Substitutions in a minibinder against 6,7-dimethyl-8-ribityllumazine synthase

The target was 6,7-dimethyl-8-ribityllumazine synthase from Alphaproteobacteria.

Target sequence: MTEERRVLIVEARFYQDIADELAKGAQRELEEAGLGHDRLAVPGVFEVPGAIRFAIRAMETHSATTNYAGLVALGTVIRGETDHYEHISREATRALMDIATQQSVALGFGILTCDTQDQAKARAAVDQGNKGAEAVRACLRMMEVKKDFRLAQR

Starting binder sequence: MEDFKYKGFDFKELKKYFGDDPDSKIAMKINPANIIRMINGKNKEEIDKYLKKAEKYVDELYQ

In silico complex, binder last:
């Protein structure tokens, strides 16, 4: 019996067109790797770490309907358009670093911190920066590392 | 500068998964930190030591 490994994409969707490109790149990369996924939308980047912690907690306490092999954080913060830009960027990065070092989870980081929407669009565009796919590739690599150290199945 | 290979991992190879922009630099720092955590368990002093080395190494890669 074959079980499909799944990845959870937690995505801030305040900038909807940029969020769409990030998700498209991430989804294409997961499909190419033969992995299933689910998407969890949150309003902004500030909510992303909390949503990831909720998902991890749910898996630990038998509350989850799906055990995710990896997590991918997607979002965009733009200077001058996002209130408290520097605070949000620093707090989200710090919180995700804490999750990665304290929870032993495979985490791909794809939160853009840009000066303009044009910069963010270029980084998100699947035919340019394709940062959604980059976040997935990092997540997949960390899934391999976790498997190797834990001597997991396969 | 020192070689950043640790417990069979070559952190230079992680650079292959990231671009050269500032967002990629931040993402690159997260992955070595996760590996260092997995290797050292709950030894916070050792983790903090190697996190500082990883941050310096990533800074050099992105000069």
């Amino acid at each position: 019996m074959t079980e499909e490994r799944r990845v959870l994409i937690v995505e801030a969707r305040f900038y909807q067109d940029i969020a769409d490109e990030l998700a498209k790149g991430a989804q294409r990369e997961l499909e190419e790797a033969g992995l299933g996924h689910d998407r969890l939308a949150v309003p902004g980047v500030f909510e992303v770490p909390g949503a990831i912690r909720f998902a991890i907690r749910a898996m630990e306490t038998h509350s989850a309907t799906t055990n995710y092999a990896g997590l991918v954080a997607l979002g965009t913060v733009i200077r001058g358009e996002t209130d408290h830009y520097e605070h949000i960027s620093r707090e989200a990065t710090r919180a995700l670093m804490d999750i990665a070092t304290q929870q032993s989870v495979a985490l791909g980081f794809g939160i853009l911190t840009c000066d303009t929407q044009d910069q963010a669009k270029a980084r998100a565009a699947v035919d340019q920066g394709n940062k959604g796919a980059e976040a997935v590739r990092a997540c997949l690599r960390m899934m391999e590392v976790k498997k190797d150290f834990r001597l997991a199945q396969r | 500068m020192e070689d950043f290979k640790y417990k069979g991992f070559d952190f230079k190879e992680l650079k292959k998964y990231f671009g050269d922009d500032p967002d990629s630099k931040i993402a690159m720092k997260i992955n070595p930190a996760n590996i260092i955590r997995m290797i050292n368990g709950k030894n916070k002093e050792e983790i903090d030591k190697y996190l500082k080395k990883a941050e310096k190494y990533v800074d050099e890669l992105y000069q």

All structures and binding changes described here were predicted by computer rather than measured in the lab.

The first design carried p.Tyr17Asp + p.Asn34Ala + p.Arg37Tyr, changing one residue in the binder's first helix and two in its second. The starting binder had no reliable placement on the target, so the old residues had no contacts to assign. The substitutions were predicted to make it bind far better, and this design became the current lead. Asp17 formed a salt bridge with target Arg141, packed against it and made a backbone hydrogen bond to target Arg137. Tyr37 rested on target Thr101, while Ala34 grazed target Ala100, Thr101 and Met142. An acid beside two arginines made chemical sense, although no single substitution could be credited.

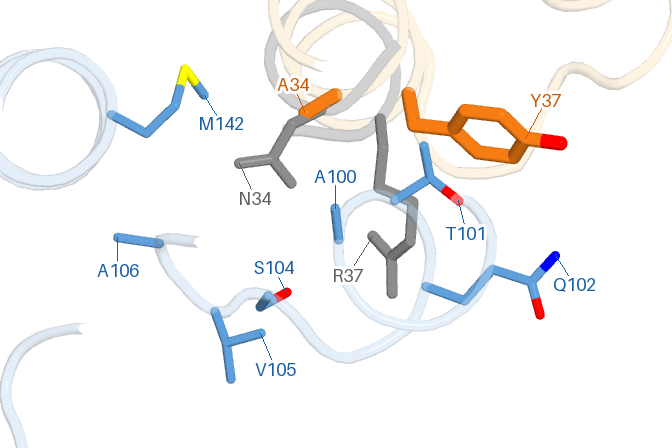
The p.Asn34Ala + p.Arg37Tyr sites near target Ala100, Thr101 and Met142, with old side chains in gray, new ones in orange and target residues in blue. Each close-up shows one of several predicted models, with close polar atoms joined by dashes; some don't hold up in repeat predictions, and the text doesn't count them.

Next came p.Phe18Trp + p.Asp21Ser, in the loop between those helices. Phe18 had packed on target Glu134 and Ala138, and Asp21 had lain against target Arg123 while forming a salt bridge with target Lys131. The variant was expected to bind much less strongly than the current lead. The model could no longer place it with confidence. Tryptophan may have been too bulky for the site, and serine gave up a charge suited to its basic neighbours; either could have been responsible.

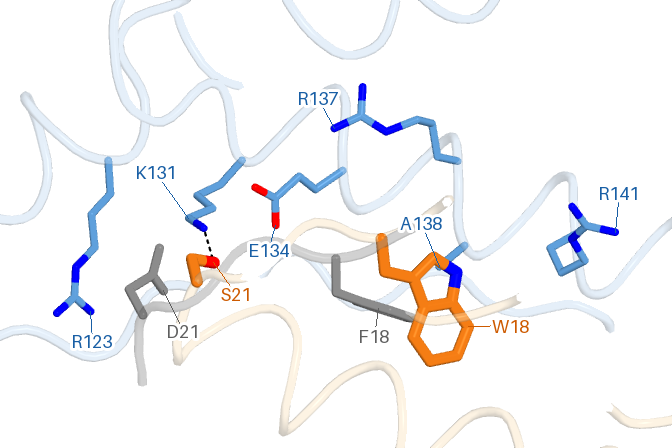
The p.Phe18Trp + p.Asp21Ser sites with target Arg123, Lys131, Glu134 and Ala138.

The substitution p.Met38Ile altered a second-helix residue that had packed on target Lys146 and Phe149. Its predicted outcome for engagement of the target was an improvement, and it joined the current lead. Ile38 kept the contact with Phe149 and met target Leu151 in place of Lys146, while binder Asp17 stopped packing on target Arg141. A branched, less flexible side chain plausibly fitted this hydrophobic patch more snugly than methionine.

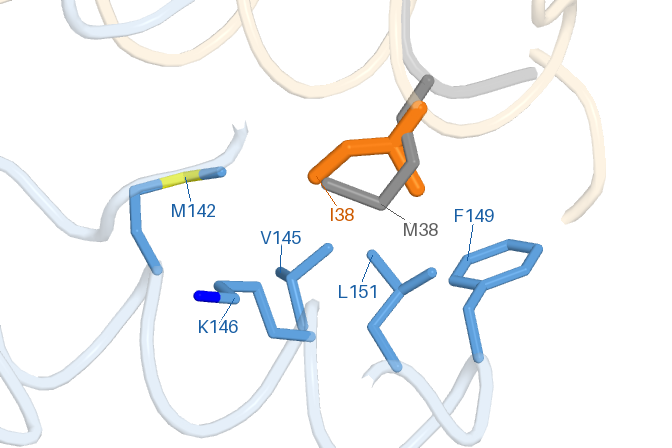
The p.Met38Ile site with target Lys146, Phe149 and Leu151.

The design p.Met28Phe + p.Ile36Val + p.Lys42Arg changed two residues in the second helix and one in the following loop, none in steady contact with the target. In summary, the prediction was a large setback. No dependable binding position remained. Lost contacts could not explain this, though altered packing within the binder might have.

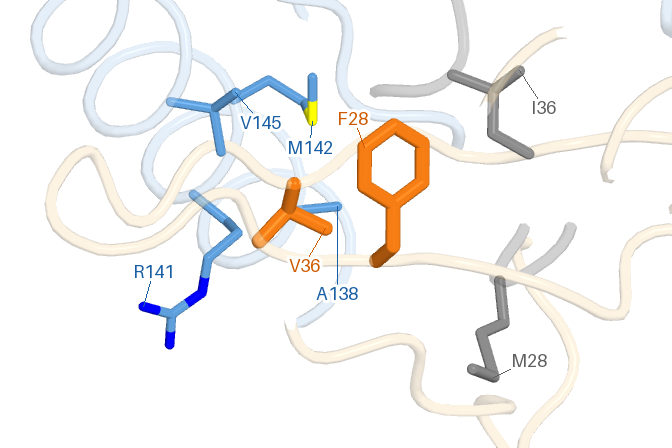
The p.Met28Phe + p.Ile36Val sites, superimposed on the earlier design's pose, with target Ala138, Arg141, Met142 and Val145.

In p.Asp3Ser + p.Asn31Ser, the first substitution fell near the binder's amino terminus, where Asp3 had no lasting target contact. Asn31, in the second helix, had hydrogen-bonded to the backbone of target Ala138 and packed on target Met142. Set against the current lead, the variant was predicted to bind far more weakly. Its position on the target became uncertain. The shorter serine might not have reached the backbone as asparagine did, but the pair could not show which substitution mattered.

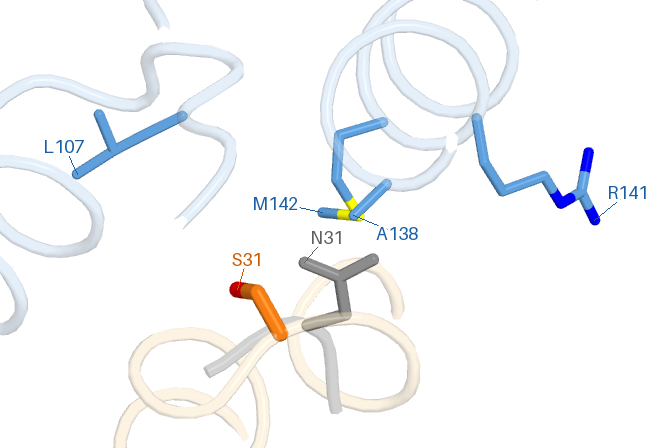
The p.Asn31Ser site with target Leu107, Ala138, Arg141 and Met142.

The following design was p.Asp3Ser + p.Lys29Tyr. Asp3 had no regular partner on the target, and Lys29, in the second helix, had only brushed target Met97. With these substitutions, the binder's affinity was expected to fall sharply. Again no trustworthy complex emerged, an effect that the sparse contacts of the old residues did not explain.

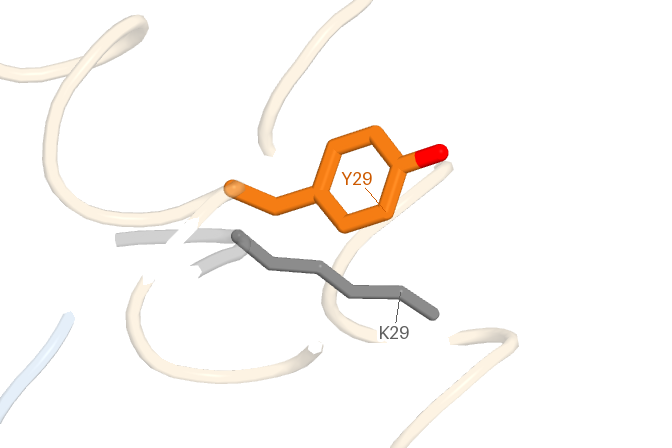
The p.Lys29Tyr site, with no target residue close enough to be drawn.

The combination p.Asn31Ser + p.Asn40Ala + p.Lys49Glu replaced the asparagine touching target Ala138 and Met142, along with residues in the second and third helices that lacked steady target contacts. It was predicted to make the binder engage the target far worse. The design had no settled pose. It had removed an amide at the interface and reversed a charge elsewhere, and these effects could not be separated.

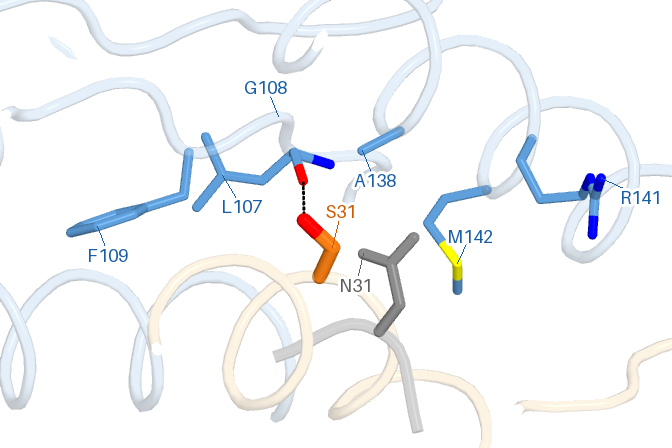
The p.Asn31Ser site with target Phe109, Ala138, Arg141 and Met142.

A related design carried p.Asn31Ser + p.Asn40Ala + p.Leu51Lys. Of the old residues, only Asn31 had consistently touched the target, at Ala138 and Met142; Leu51 belonged to the third helix. This variant was computed to bind much less strongly than the current lead. It also lacked a reliable placement. Exchanging leucine for a charged residue could have disturbed the packing of the binder's helices, but the other two substitutions remained possible causes.

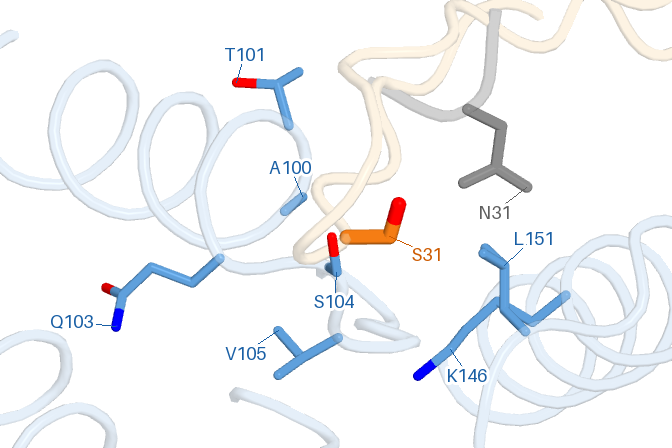
The p.Asn31Ser site, superimposed on the earlier design's pose, with target residues including Ala100, Thr101 and Lys146.

Then p.Asp3Ser was tried alone, removing a loop acid that had made no persistent contact with the target. The modelled outcome for target engagement was a large loss. The binder could not be positioned confidently, for reasons the contacts did not reveal. This substitution was therefore enough to account for the results of both earlier designs containing it, which said little about their other substitutions.

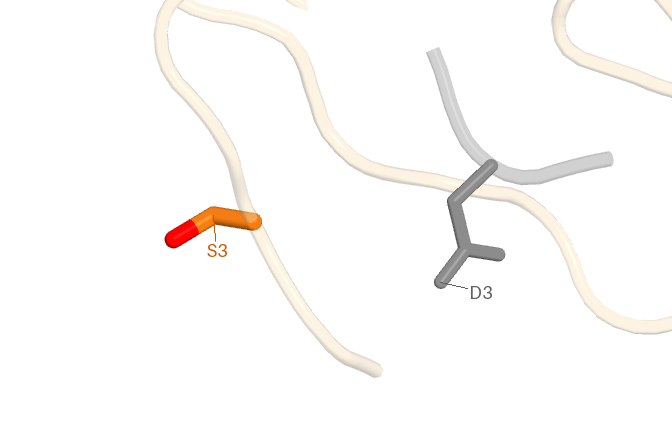
The p.Asp3Ser site, superimposed on the earlier design's pose, with no target residue close enough to be drawn.

The substitution p.Ile39Leu reshaped a second-helix side chain that had packed on target Phe149. The prediction amounted to a setback. Leu39 still lay against Phe149, but binder Phe9 lost its own contact with that ring. Leucine and isoleucine differ in where they branch, so the result suggested that shape mattered here as well as hydrophobicity.

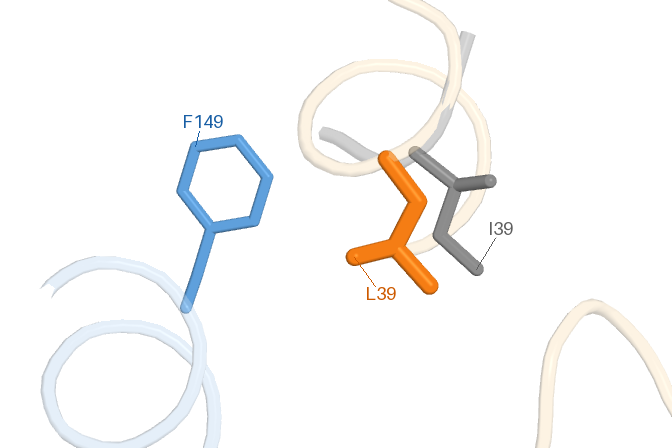
The p.Ile39Leu site with target Phe149.

With p.Lys49Glu, a charge was reversed in the third helix, where Lys49 had no stable contact with the target. Compared with the current lead, the variant was computed to bind far more weakly. Glu49 made no steady contact either, so the interface offered no direct explanation. Long-range electrostatics or interactions within the binder may have contributed, and this substitution could have accounted for the earlier triple that included it.

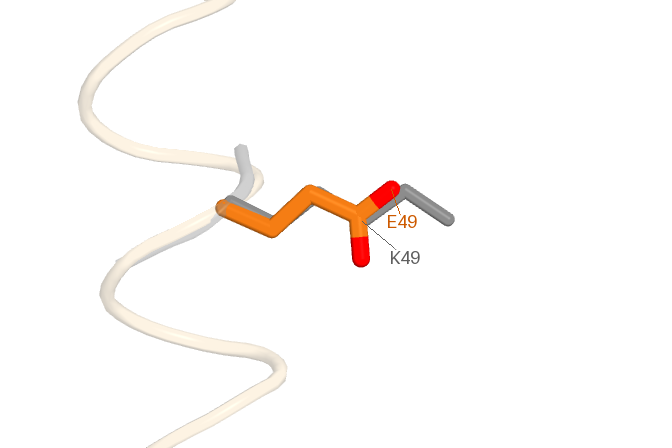
The p.Lys49Glu site, with no target residue close enough to be drawn.

The design p.Lys29Tyr put an aromatic ring in place of the lysine that had grazed target Met97. Affinity for the target was expected to drop steeply. Tyr29 found no lasting partner, and contacts shifted elsewhere. Binder Asp21 moved its salt bridge from target Lys131 to Arg123, while binder Asp23 gained one with Lys131 and lost its hydrogen bond to target Thr113. Binder Asp17 lost its backbone bond to target Arg137, and Tyr37 gained packing on target Gln102. A substitution at the edge had apparently changed how the whole binder sat.

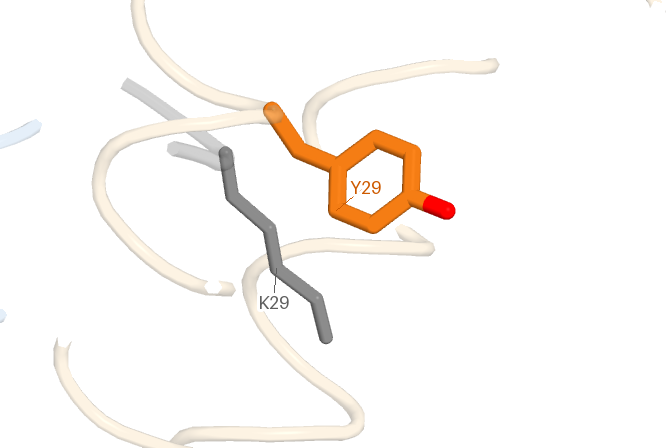
The p.Lys29Tyr site, shown without target residues because none lay close enough.

The next design combined p.Phe18Gln + p.Asp21His + p.Ile26Asp. Phe18 had rested on target Glu134 and Ala138, Asp21 had engaged target Arg123 and Lys131, and second-helix Ile26 had packed on Phe109 in a target strand. The set was predicted to make binding far worse. No credible pose survived. Two hydrophobic side chains had become polar, and an acid beside basic residues had gone. As in the earlier design altering positions 18 and 21, the individual costs were unknown.

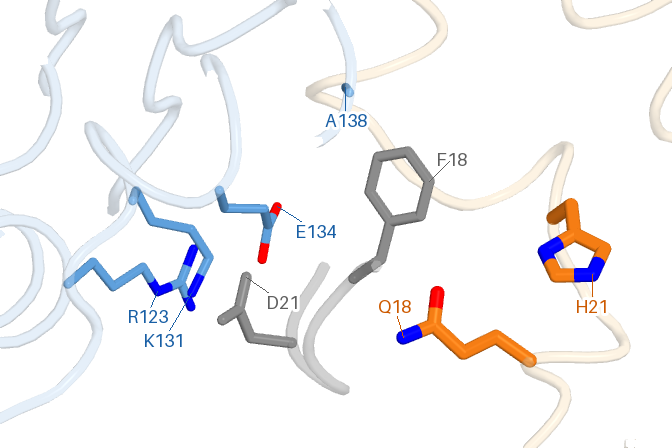
The p.Phe18Gln + p.Asp21His sites, superimposed on the earlier design's pose, with target Arg123, Lys131, Glu134 and Ala138.

In p.Phe9Tyr + p.Leu14Ala + p.Ile39Met, all three old residues had touched one target helix: loop residue Phe9 at Val145 and Phe149, first-helix Leu14 at Arg141, and Ile39 at Phe149. The variant was predicted to bind less strongly than the current lead. Tyr9 now packed on Arg141, as did Ala14, and Met39 stayed on Phe149, but binder Ile38 lost that ring. Binder Glu13 gained a backbone hydrogen bond to Arg141, and Asp17 gained packing on both Arg137 and Arg141. The added contacts around these target arginines seemingly did not repay the thinner cover on the hydrophobic patch.

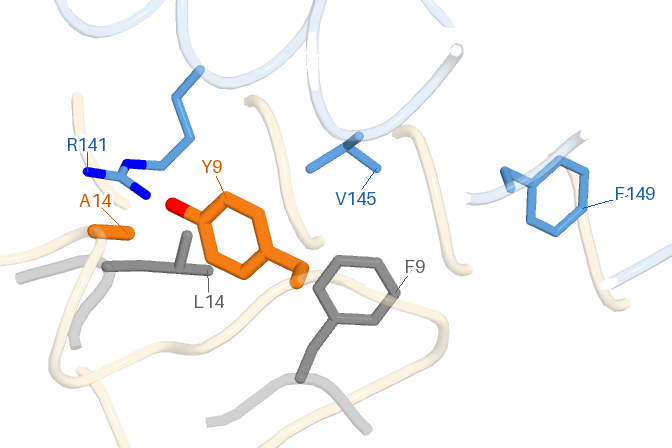
The p.Phe9Tyr + p.Leu14Ala sites with target Arg141, Val145 and Phe149.

The design p.Leu14Pro + p.Ala27Ile + p.Lys29Gln replaced helical residues that had packed on target Arg141, packed on target Phe109 and skimmed target Met97, respectively. In brief, it was predicted to be a major setback. The model found no convincing placement. Proline lacks the backbone hydrogen that helical bonding needs, and isoleucine may have crowded Phe109, although none of the three substitutions was tested alone.

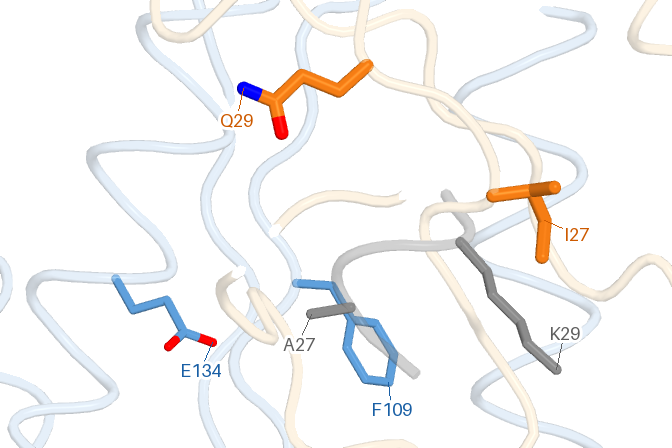
The p.Ala27Ile + p.Lys29Gln sites, superimposed on the earlier design's pose, with target Phe109 and Glu134.

In p.Asp17Glu + p.Ala27Pro, one substitution lengthened the acid that had formed a salt bridge with target Arg141 and a backbone bond to target Arg137. The other replaced the alanine lying on target Phe109. Relative to the current lead, the variant was predicted to bind much more weakly. Its pose could not be established. Proline may have distorted the second helix, while glutamate kept the charge but could have misplaced it.

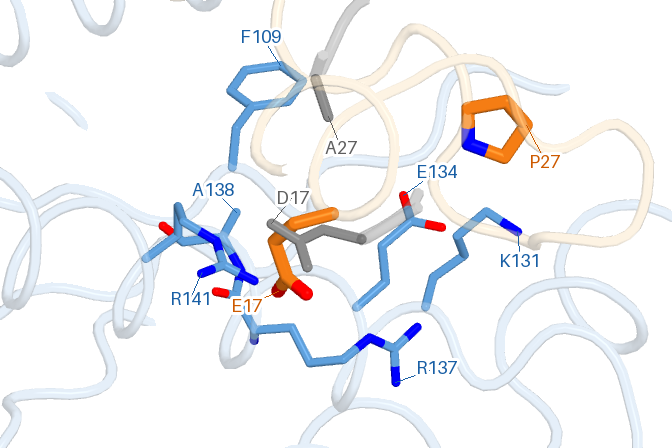
The p.Asp17Glu + p.Ala27Pro sites, superimposed on the earlier design's pose, with target Phe109, Arg137 and Arg141.

The pair p.Asn31Ser + p.Ile36Val shortened two side chains in the second helix. Asn31 had contacted target Ala138 and Met142, whereas Ile36 had no consistent target partner. Carrying both, the binder was expected to lose much of its affinity. It had no well-defined position on the target. Each substitution had appeared before only in combinations that fared similarly, so neither could be singled out.

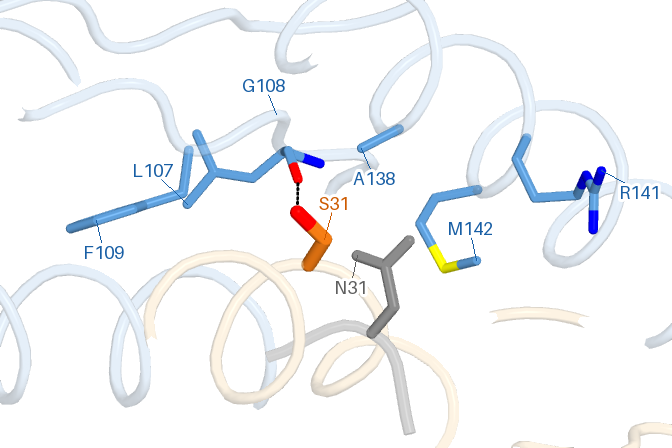
The p.Asn31Ser site with nearby target Leu107, Phe109, Ala138 and Met142.

The design p.Asn31Ser + p.Pro32Ala changed adjacent residues in the second helix. Asn31 had bonded to the backbone of target Ala138 and packed on target Met142, while Pro32 had no steady target contact. The pair was predicted to make the binder engage the target far better, and it became the current lead. Ser31 only grazed Ala138 and Met142, Ala32 made no regular contact, and binder Phe9 lost its packing on target Phe149, so the contacts did not explain the gain. Replacing proline may have let the helix settle more favorably, but neither substitution was tried alone. The asparagine's hydrogen bond was evidently dispensable in this setting, and the earlier losses with Ser31 may have come from the accompanying substitutions or from keeping Pro32 beside it.

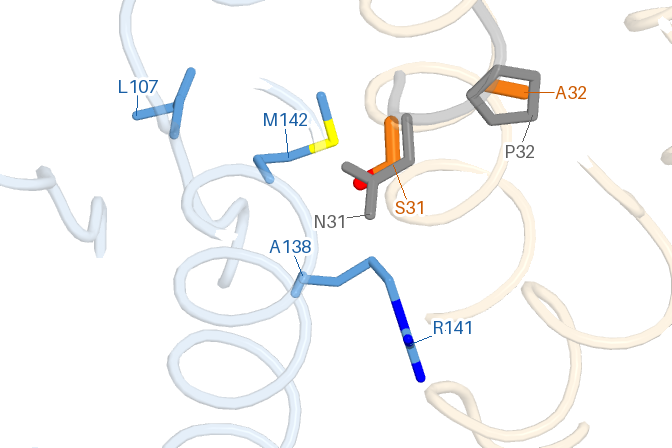
The p.Asn31Ser + p.Pro32Ala sites with target Leu107, Ala138, Arg141 and Met142.

That design was the best overall, carrying p.Tyr17Asp + p.Asn31Ser + p.Pro32Ala + p.Asn34Ala + p.Arg37Tyr + p.Met38Ile. It had a confidently modelled interface and was predicted to bind far better than the starting binder.

Final binder sequence: MEDFKYKGFDFKELKKDFGDDPDSKIAMKISAAAIIYIINGKNKEEIDKYLKKAEKYVDELYQ

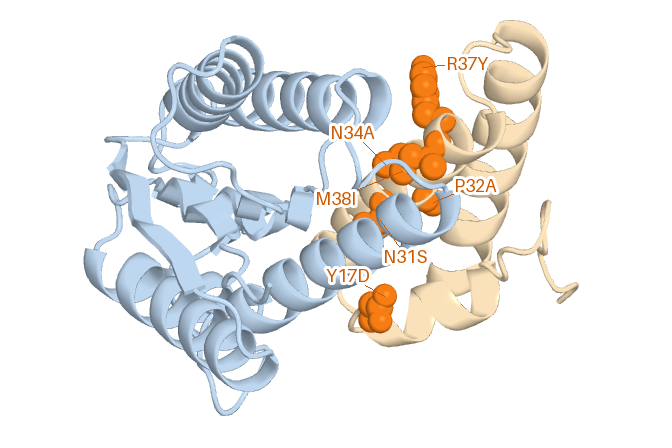
The whole final complex, with the target in pale blue, the binder in pale orange and side chains that differ from the start as orange spheres.

The predictions favored a binder that met the target's charged region with acidic and polar side chains. Binder Asp17 paired with target Arg141, Asp21 with Arg123 and Lys131, and Asp23 with Arg123, also hydrogen-bonding to Thr113. Binder Ser24 bonded to target Lys131 and Glu134, the Gly19 backbone bonded to Glu134, and the ring of Phe18 lay on Glu134 and Ala138.

Along the binder's second helix, they favored hydrophobic side chains of fitting size. Ile26, Ala27 and Ile30 covered target Phe109, Ile30 and Ala33 met Met97, Ala34 sat on Ala100, and Tyr37 on Thr101. Binder Ile35, Ile38 and Ile39, joined by loop residue Phe9, covered the patch formed by target Met142, Val145 and Phe149. Single substitutions supported isoleucine over methionine at position 38 and over leucine at 39, whereas Ser31 and Ala32 were supported only as a pair.

Combinations that disturbed Phe18 and Asp21 or put new prolines into the helices were disfavored. So were the single substitutions p.Asp3Ser, p.Lys29Tyr and p.Lys49Glu, which showed that a residue with little or no target contact was not necessarily free to change.